The target is a Rap1a immunity protein domain-containing protein: MSVGTFLTRADALKAQGIGAMLSPEFAALRDEAKAATRQLRAEDEARRAAGKRPIACVPEGSSVGIMKMLDGLNALSPAEKKQPLKDGYARVLAKRYPCG

The starting antibody Fv, numbered sequentially along each chain: VH: EVKLHQSGAELVNPGASVKISCKAPGYTFKKYAMEWVKQRPGHGLEWIGEIKLYNGATNYNEKFKDKATFTADTSSNTAYMQLSSLTSDDSAVYYCAKGFIGYWGQGTTVTVSS VL: DIELTQSPSSMYASLGERVTITCKASQDIEGDLNWFQQKPGKSPKTLIYHAELLADGVPSRFSGSGSGQDYSLIISSLEFEDMGIYYCLQYNELPYTFGGGTKLELK

The two are predicted to dock like this:
Amino acid sequence: MSVGTFLTRADALKAQGIGAMLSPEFAALRDEAKAATRQLRAEDEARRAAGKRPIACVPEGSSVGIMKMLDGLNALSPAEKKQPLKDGYARVLAKRYPCG
Amino acid sequence: EVKLHQSGAELVNPGASVKISCKAPGYTFKKYAMEWVKQRPGHGLEWIGEIKLYNGATNYNEKFKDKATFTADTSSNTAYMQLSSLTSDDSAVYYCAKGFIGYWGQGTTVTVSS
Amino acid sequence: DIELTQSPSSMYASLGERVTITCKASQDIEGDLNWFQQKPGKSPKTLIYHAELLADGVPSRFSGSGSGQDYSLIISSLEFEDMGIYYCLQYNELPYTFGGGTKLELK
């Protein structure tokens, strides 16, 4: 799923208020966001084990809330919004938690 | 508005069983799951388990797997929880909930006489 | 099982005061957290869903924040009707679990 598609679907859910939680779409988007986050953590773990620079330097116990993540994703360029959701998450996290 | 209507209060003897009903609006009934929650004074809130209404699959909290049984009747948009082999520890208010416990029923008080 | 630790367990606050209640999870729950208010004799009422989103009809003085393991419910200016017990719930993984509650009383 692209960043752009994720944002469109997320906006539709937000418009439903708490009623979105009754929808299979809420569970689906929640799972996509979790998959993106878990993939990035696995990639950074592998980079650190190989002595490579991580994608982002998130302090232990820290993370980005959904509202700030959506804001960061919305601020990406049109070209960046065509990329997979994981890559959008990576860009937002790298900007918020730079390494060095 | 999503309103979950539960059956009325129960006073029961030790060792008996009780069946609590929870009716949901028809347009929401099959969506995702019905959750069940126990509340005892001074013990907070405990998740008992869930039934996925579109296929009947269940997930029980291990603590309650020998206590609670979930069923559903899609024709009446009603979910049920049966509690068996009742003891005084089962005296509580029981809630149904939907939408990742975003919507709550009004509660059903079960009192197990001593 | 994921443990949720609420702080404080009880508190007194004055009308108009800013109140903060916290919920700490034993592991990252990825924002899968709701906040509820319960008044005596009533069922819980959802205030905040998915950590940060205000439920329909809930006054805007309520807000939620947090991510990872650390979450907060904030009342920007306490009103008389806000007395009750507040709970957090995680739905990140089964079994779903609740915090122990925070009793909020007027000073």

All structures and binding outcomes here are computed predictions, not measurements.

## Candidate 1: VH F100H/VL D56A

Binding-wise, the VH F100H/VL D56A variant is predicted to be severely impaired. In the parent, VH F100 in CDR-H3 rests against target M21 and F26, while VL D56 in CDR-L2 only grazes the target. The variant cannot be placed reliably. Polar histidine may suit that greasy patch poorly, but either mutation could be responsible.

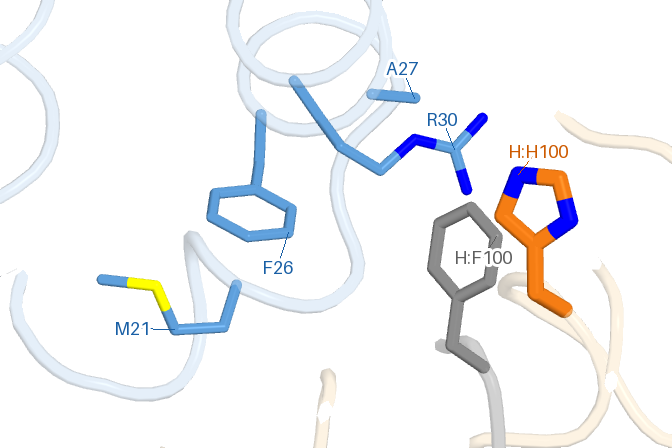
VH F100H near target M21, F26 and R30, with the old side chain gray, the new one orange and target residues blue. Throughout, dashed lines are the polar contacts of just the one model drawn; the text counts only contacts that most of the models share.

## Candidate 2: VL D32K

Our calculations indicate that VL D32K strongly disfavors complex formation. This CDR-L1 aspartate forms salt bridges with target R30 and K34. With lysine, no dependable pose emerges, probably because attraction gives way to repulsion between positive charges.

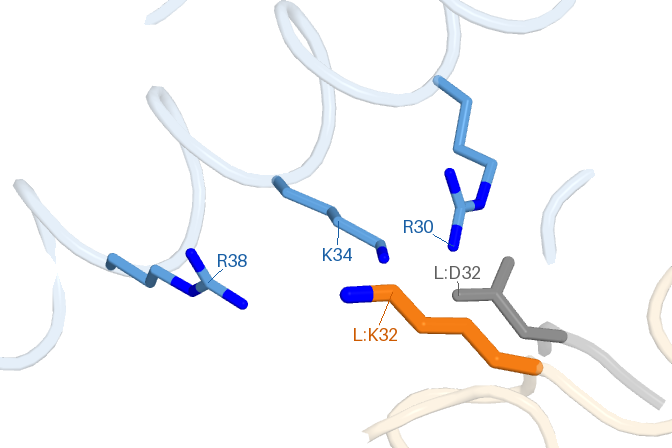
VL D32K overlaid on the parent's pose, near target R30, K34 and R38.

## Candidate 3: VH G99L

Given VH G99L, the binder is expected to bind far worse. The CDR-H3 glycine just brushes target M21 and L22, and the variant has no convincing bound position. Leucine may not fit, or the loop may need glycine's backbone freedom.

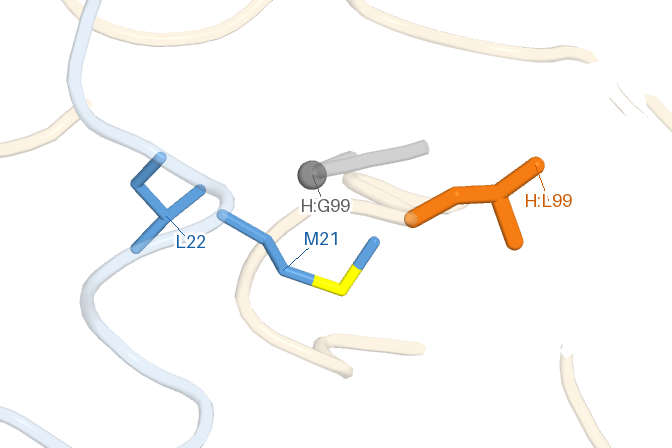
VH G99L overlaid on the parent's pose, beside target M21 and L22.

## Candidate 4: VL Y49R/L53R

Carrying VL Y49R/L53R, the binder is predicted to bind much worse than the parent. Framework VL Y49 lies against target G17, I18 and M21, hydrogen-bonding to the backbone of the first two, while VL L53 in CDR-L2 touches target M67. The arginines leave the pose uncertain, plausibly because burying charge on this nonpolar surface is costly.

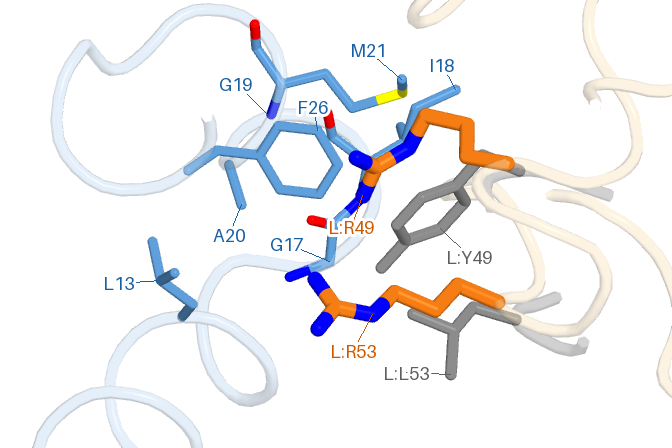
VL Y49R/L53R overlaid on the parent's pose, near target G17, I18 and M21.

## Candidate 5: VH Y32S

Predicted binding improves with VH Y32S. The CDR-H1 tyrosine makes no consistent target contact, whereas serine sits against target L22. The smaller side chain may let the loop settle closer to that leucine. This variant becomes the parent.

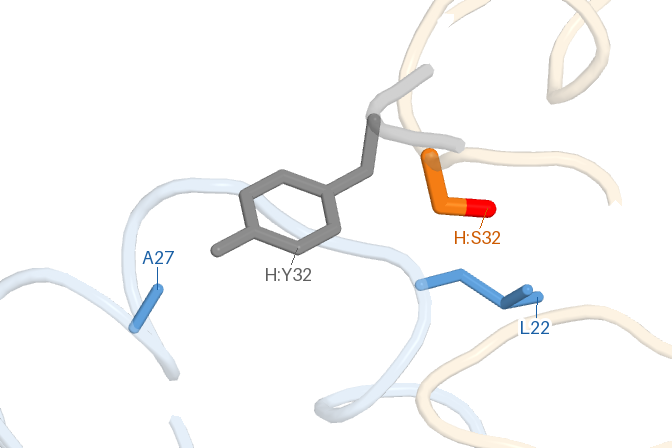
VH Y32S with target L22 and A27.

## Candidate 6: VH Y103I

Our calculations indicate that VH Y103I is roughly neutral toward complex formation. The CDR-H3 tyrosine touches target I18, G19 and L22 and hydrogen-bonds to the G19 backbone. Isoleucine keeps only the L22 contact, suggesting that the others add little. The parent retains tyrosine.

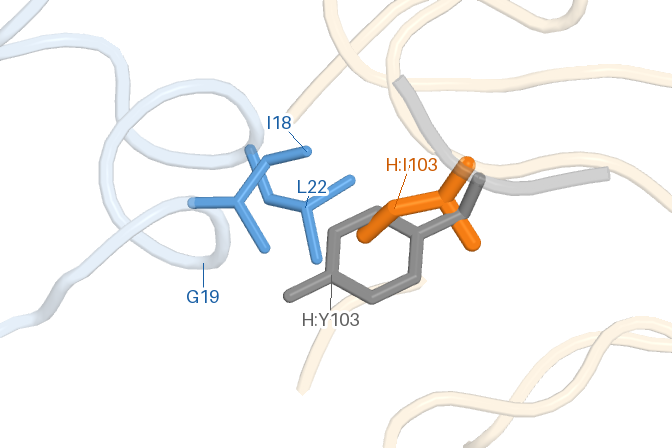
VH Y103I beside target I18, G19 and L22.

## Candidate 7: VH F100Y

If the binder is given VH F100Y, it is predicted to bind about as well as before. Phenylalanine contacts target M21, F26 and R30 in this parent, and tyrosine keeps the first two. Its ring apparently does the same job, with no benefit from the hydroxyl, so phenylalanine stays.

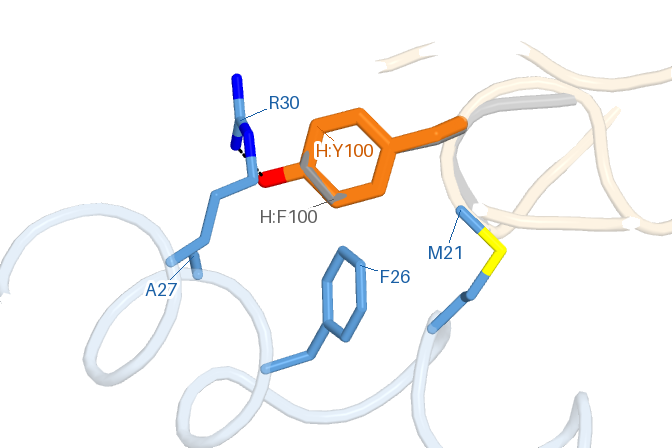
VH F100Y among target M21, F26 and R30.

## Candidate 8: VL Y91G

Carrying VL Y91G, the binder is expected to bind far worse than the parent. This CDR-L3 tyrosine leans on target M21 and R30, and without it no reliable complex emerges. Glycine removes the whole side chain and may also loosen the loop.

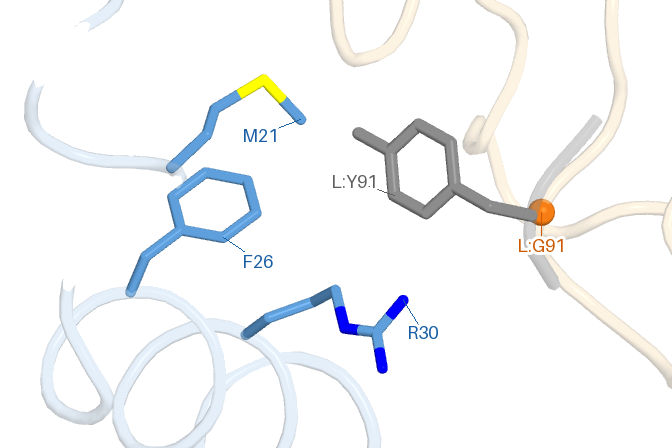
VL Y91G overlaid on the parent's pose, near target M21, F26 and R30.

## Candidate 9: VH T28I

In modelled binding, the VH T28I variant is essentially unchanged. Both residues touch target L22 from CDR-H1, so extra hydrophobicity seems to buy nothing here. The mutation is not kept.

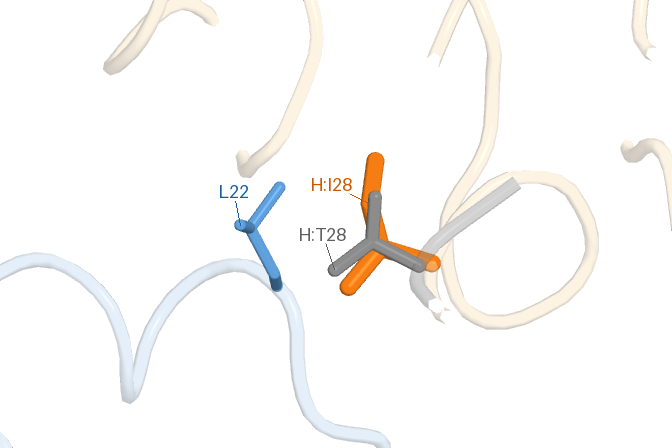
VH T28I next to target L22.

## Candidate 10: VH F100L/VL D56I

Our calculations indicate that VH F100L/VL D56I disfavors complex formation. Leucine still meets target M21 and F26 but loses R30, while VL I56 only skims target Q16 and I18. VH F100Y loses that same R30 contact harmlessly, so the missing aromatic ring or the replaced VL aspartate is a likelier cause. This pair cannot separate them.

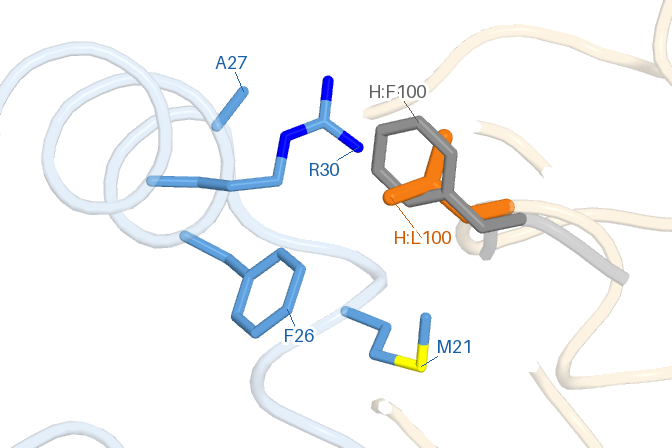
VH F100L among target M21, F26 and R30.

## Candidate 11: VL L53R

Given VL L53R alone, the binder is predicted to bind worse. Arginine preserves the contact with target M67, reaches target K14 and hydrogen-bonds to its backbone. Those added contacts do not explain the decline, though placing a positive charge near a lysine might.

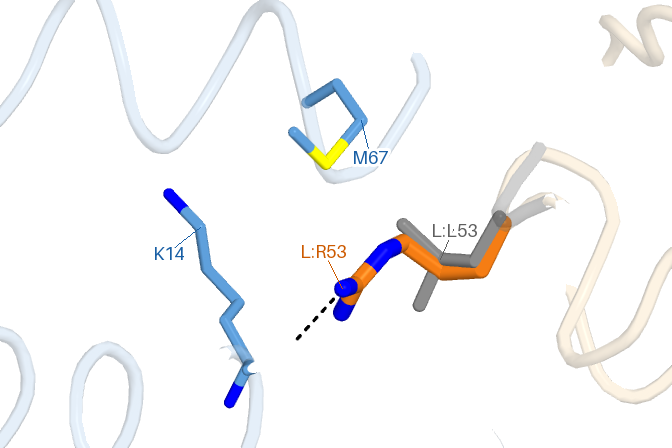
VL L53R with target K14 and M67.

## Candidate 12: VL Y91A

Carrying VL Y91A, the binder is predicted to bind much worse than the parent. Once again, removing the ring that meets target M21 and R30 leaves no trustworthy pose. Alanine is less flexible than glycine, so lost packing looks like the better explanation for both results.

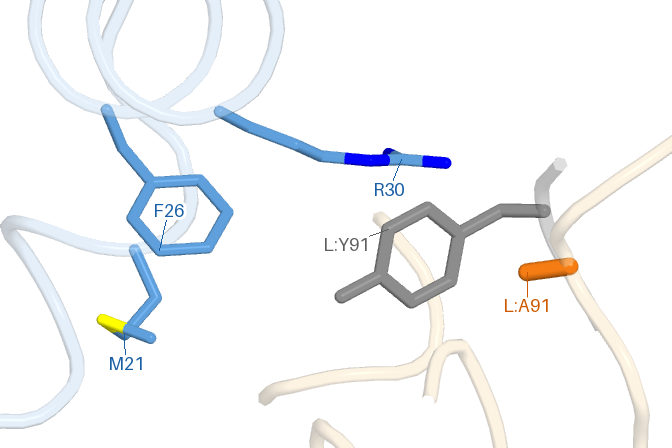
VL Y91A near target M21, F26 and R30.

## Candidate 13: VL D32W

Binding-wise, the VL D32W variant is computed to be impaired. Tryptophan lies against target F26, R30 and K34 but gives up both salt bridges. Nearby, VL E30 switches its salt bridge from target R38 to R41, and VL H50 loses target F26. Packing apparently cannot replace the negative charge, although the penalty is milder than with lysine.

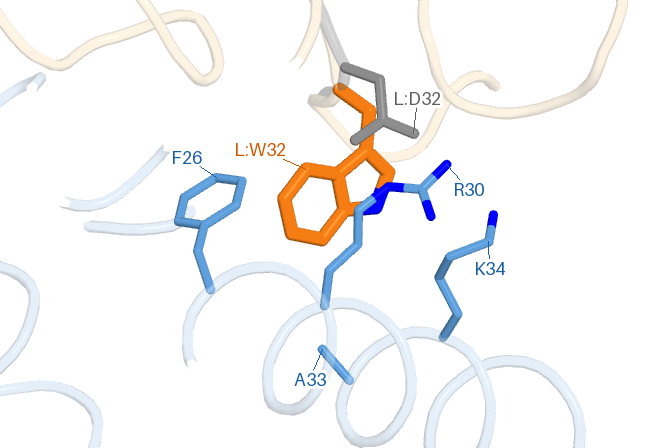
VL D32W beside target F26, R30 and K34.

## Candidate 14: VH G102A/VL G31F

Our calculations indicate that VH G102A/VL G31F favors complex formation. In CDR-H3, a glycine that hardly reaches target I18 becomes an alanine nestled against I18 and M21. In CDR-L1, a glycine with no lasting contact becomes a phenylalanine covering target G65 and I66.

Elsewhere, VL E52 shifts its packing from target M67 to I66, and VL S67 and G68 each lose a hydrogen bond to target S63. The new nonpolar contacts seem to outweigh these losses, though neither mutation can take sole credit. Both enter the parent.

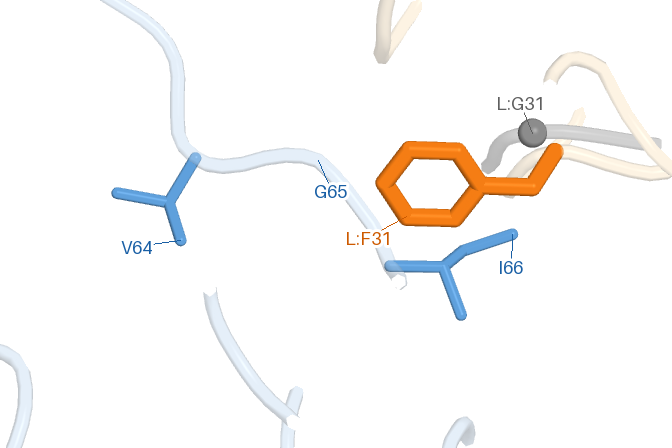
VL G31F with target V64, G65 and I66.

## Candidate 15: VL Y91R

If the binder is given VL Y91R, it is predicted to bind far worse. The parent's tyrosine touches target M21 and R30, and its backbone hydrogen-bonds to R30. Arginine holds no stable contact, perhaps because R30 repels it. VH Y103 also loses its packing against target I18 and G19, and VL F31 loses target I66.

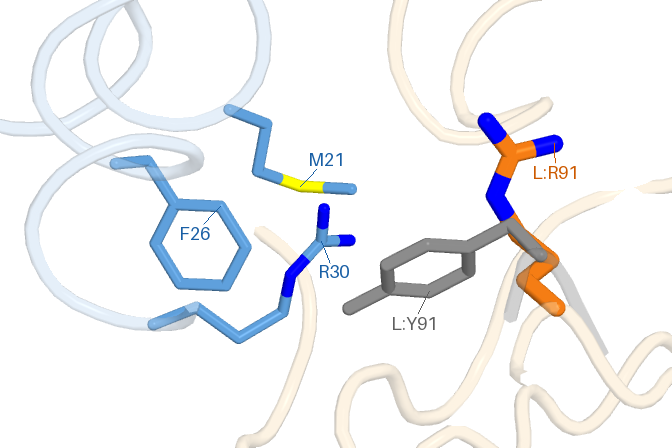
VL Y91R near target M21, F26 and R30.

## Candidate 16: VL F31T/Y49Q

Carrying VL F31T/Y49Q, the binder is expected to bind much worse than the parent. Threonine loses target G65 and I66. Glutamine keeps target M21 but gives up the packing and backbone hydrogen bonds at G17 and I18. VH A102 and Y103 come away from target I18 too. Losing either ring could contribute.

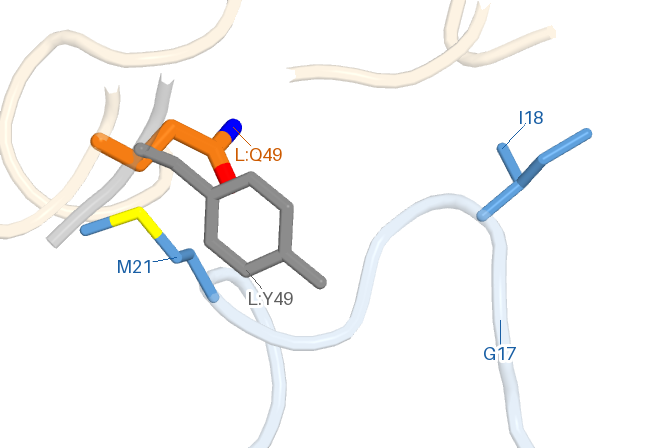
VL Y49Q beside target G17, I18 and M21.

## Candidate 17: VL L53F

Predicted binding improves with VL L53F. Where leucine meets only target M67, phenylalanine also reaches K14 and I66. A broad, uncharged ring plausibly spans these side chains without the electrostatic cost suspected for arginine. The mutation is kept.

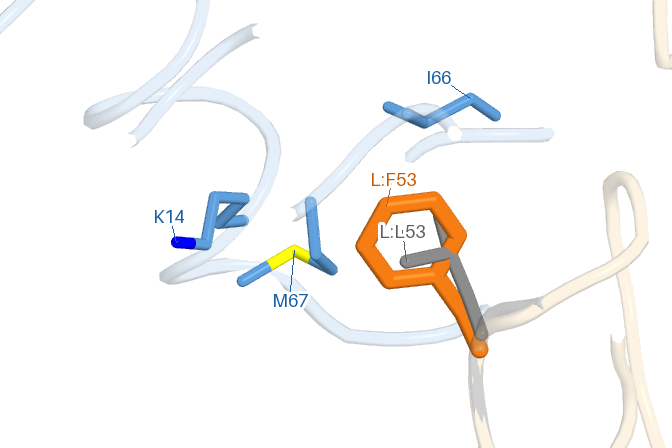
VL L53F with target K14, I66 and M67.

## What this target wants

The best design carries VH Y32S/G102A and VL G31F/L53F, and is predicted to bind far better than the starting Fv: VH: EVKLHQSGAELVNPGASVKISCKAPGYTFKKSAMEWVKQRPGHGLEWIGEIKLYNGATNYNEKFKDKATFTADTSSNTAYMQLSSLTSDDSAVYYCAKGFIAYWGQGTTVTVSS VL: DIELTQSPSSMYASLGERVTITCKASQDIEFDLNWFQQKPGKSPKTLIYHAEFLADGVPSRFSGSGSGQDYSLIISSLEFEDMGIYYCLQYNELPYTFGGGTKLELK

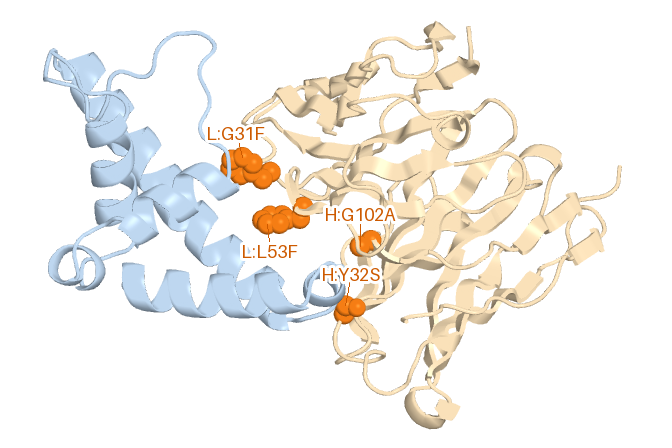
The final complex, with the target pale blue, the binder pale orange and the mutated side chains as orange spheres.

The predictions favor close nonpolar cover over target I18, M21, L22 and F26. Aromatic residues at VL 49, VL 91 and VH 100 appear to carry this region, with the clearest evidence for VL Y91. Small residues suit the surrounding loops: serine at VH 32, glycine at VH 99 and alanine at VH 102. VH 28 and 103 tolerate isoleucine, and VH 100 tolerates tyrosine.

Along the target's basic stretch of R30, K34, R38 and R41, the models favor acidic partners, notably VL D32, with VL D28 and E30 supplying further salt bridges. Around target G65 to M67, they favor phenylalanine at VL 53 and, in combination with VH A102, at VL 31.

The predictions argue against positive charge at VL 32, 53 or 91, a bulky residue at VH 99, and removing the VL Y91 ring. They also suggest that extra contacts are a poor trade if they cost salt bridges or bring like charges together.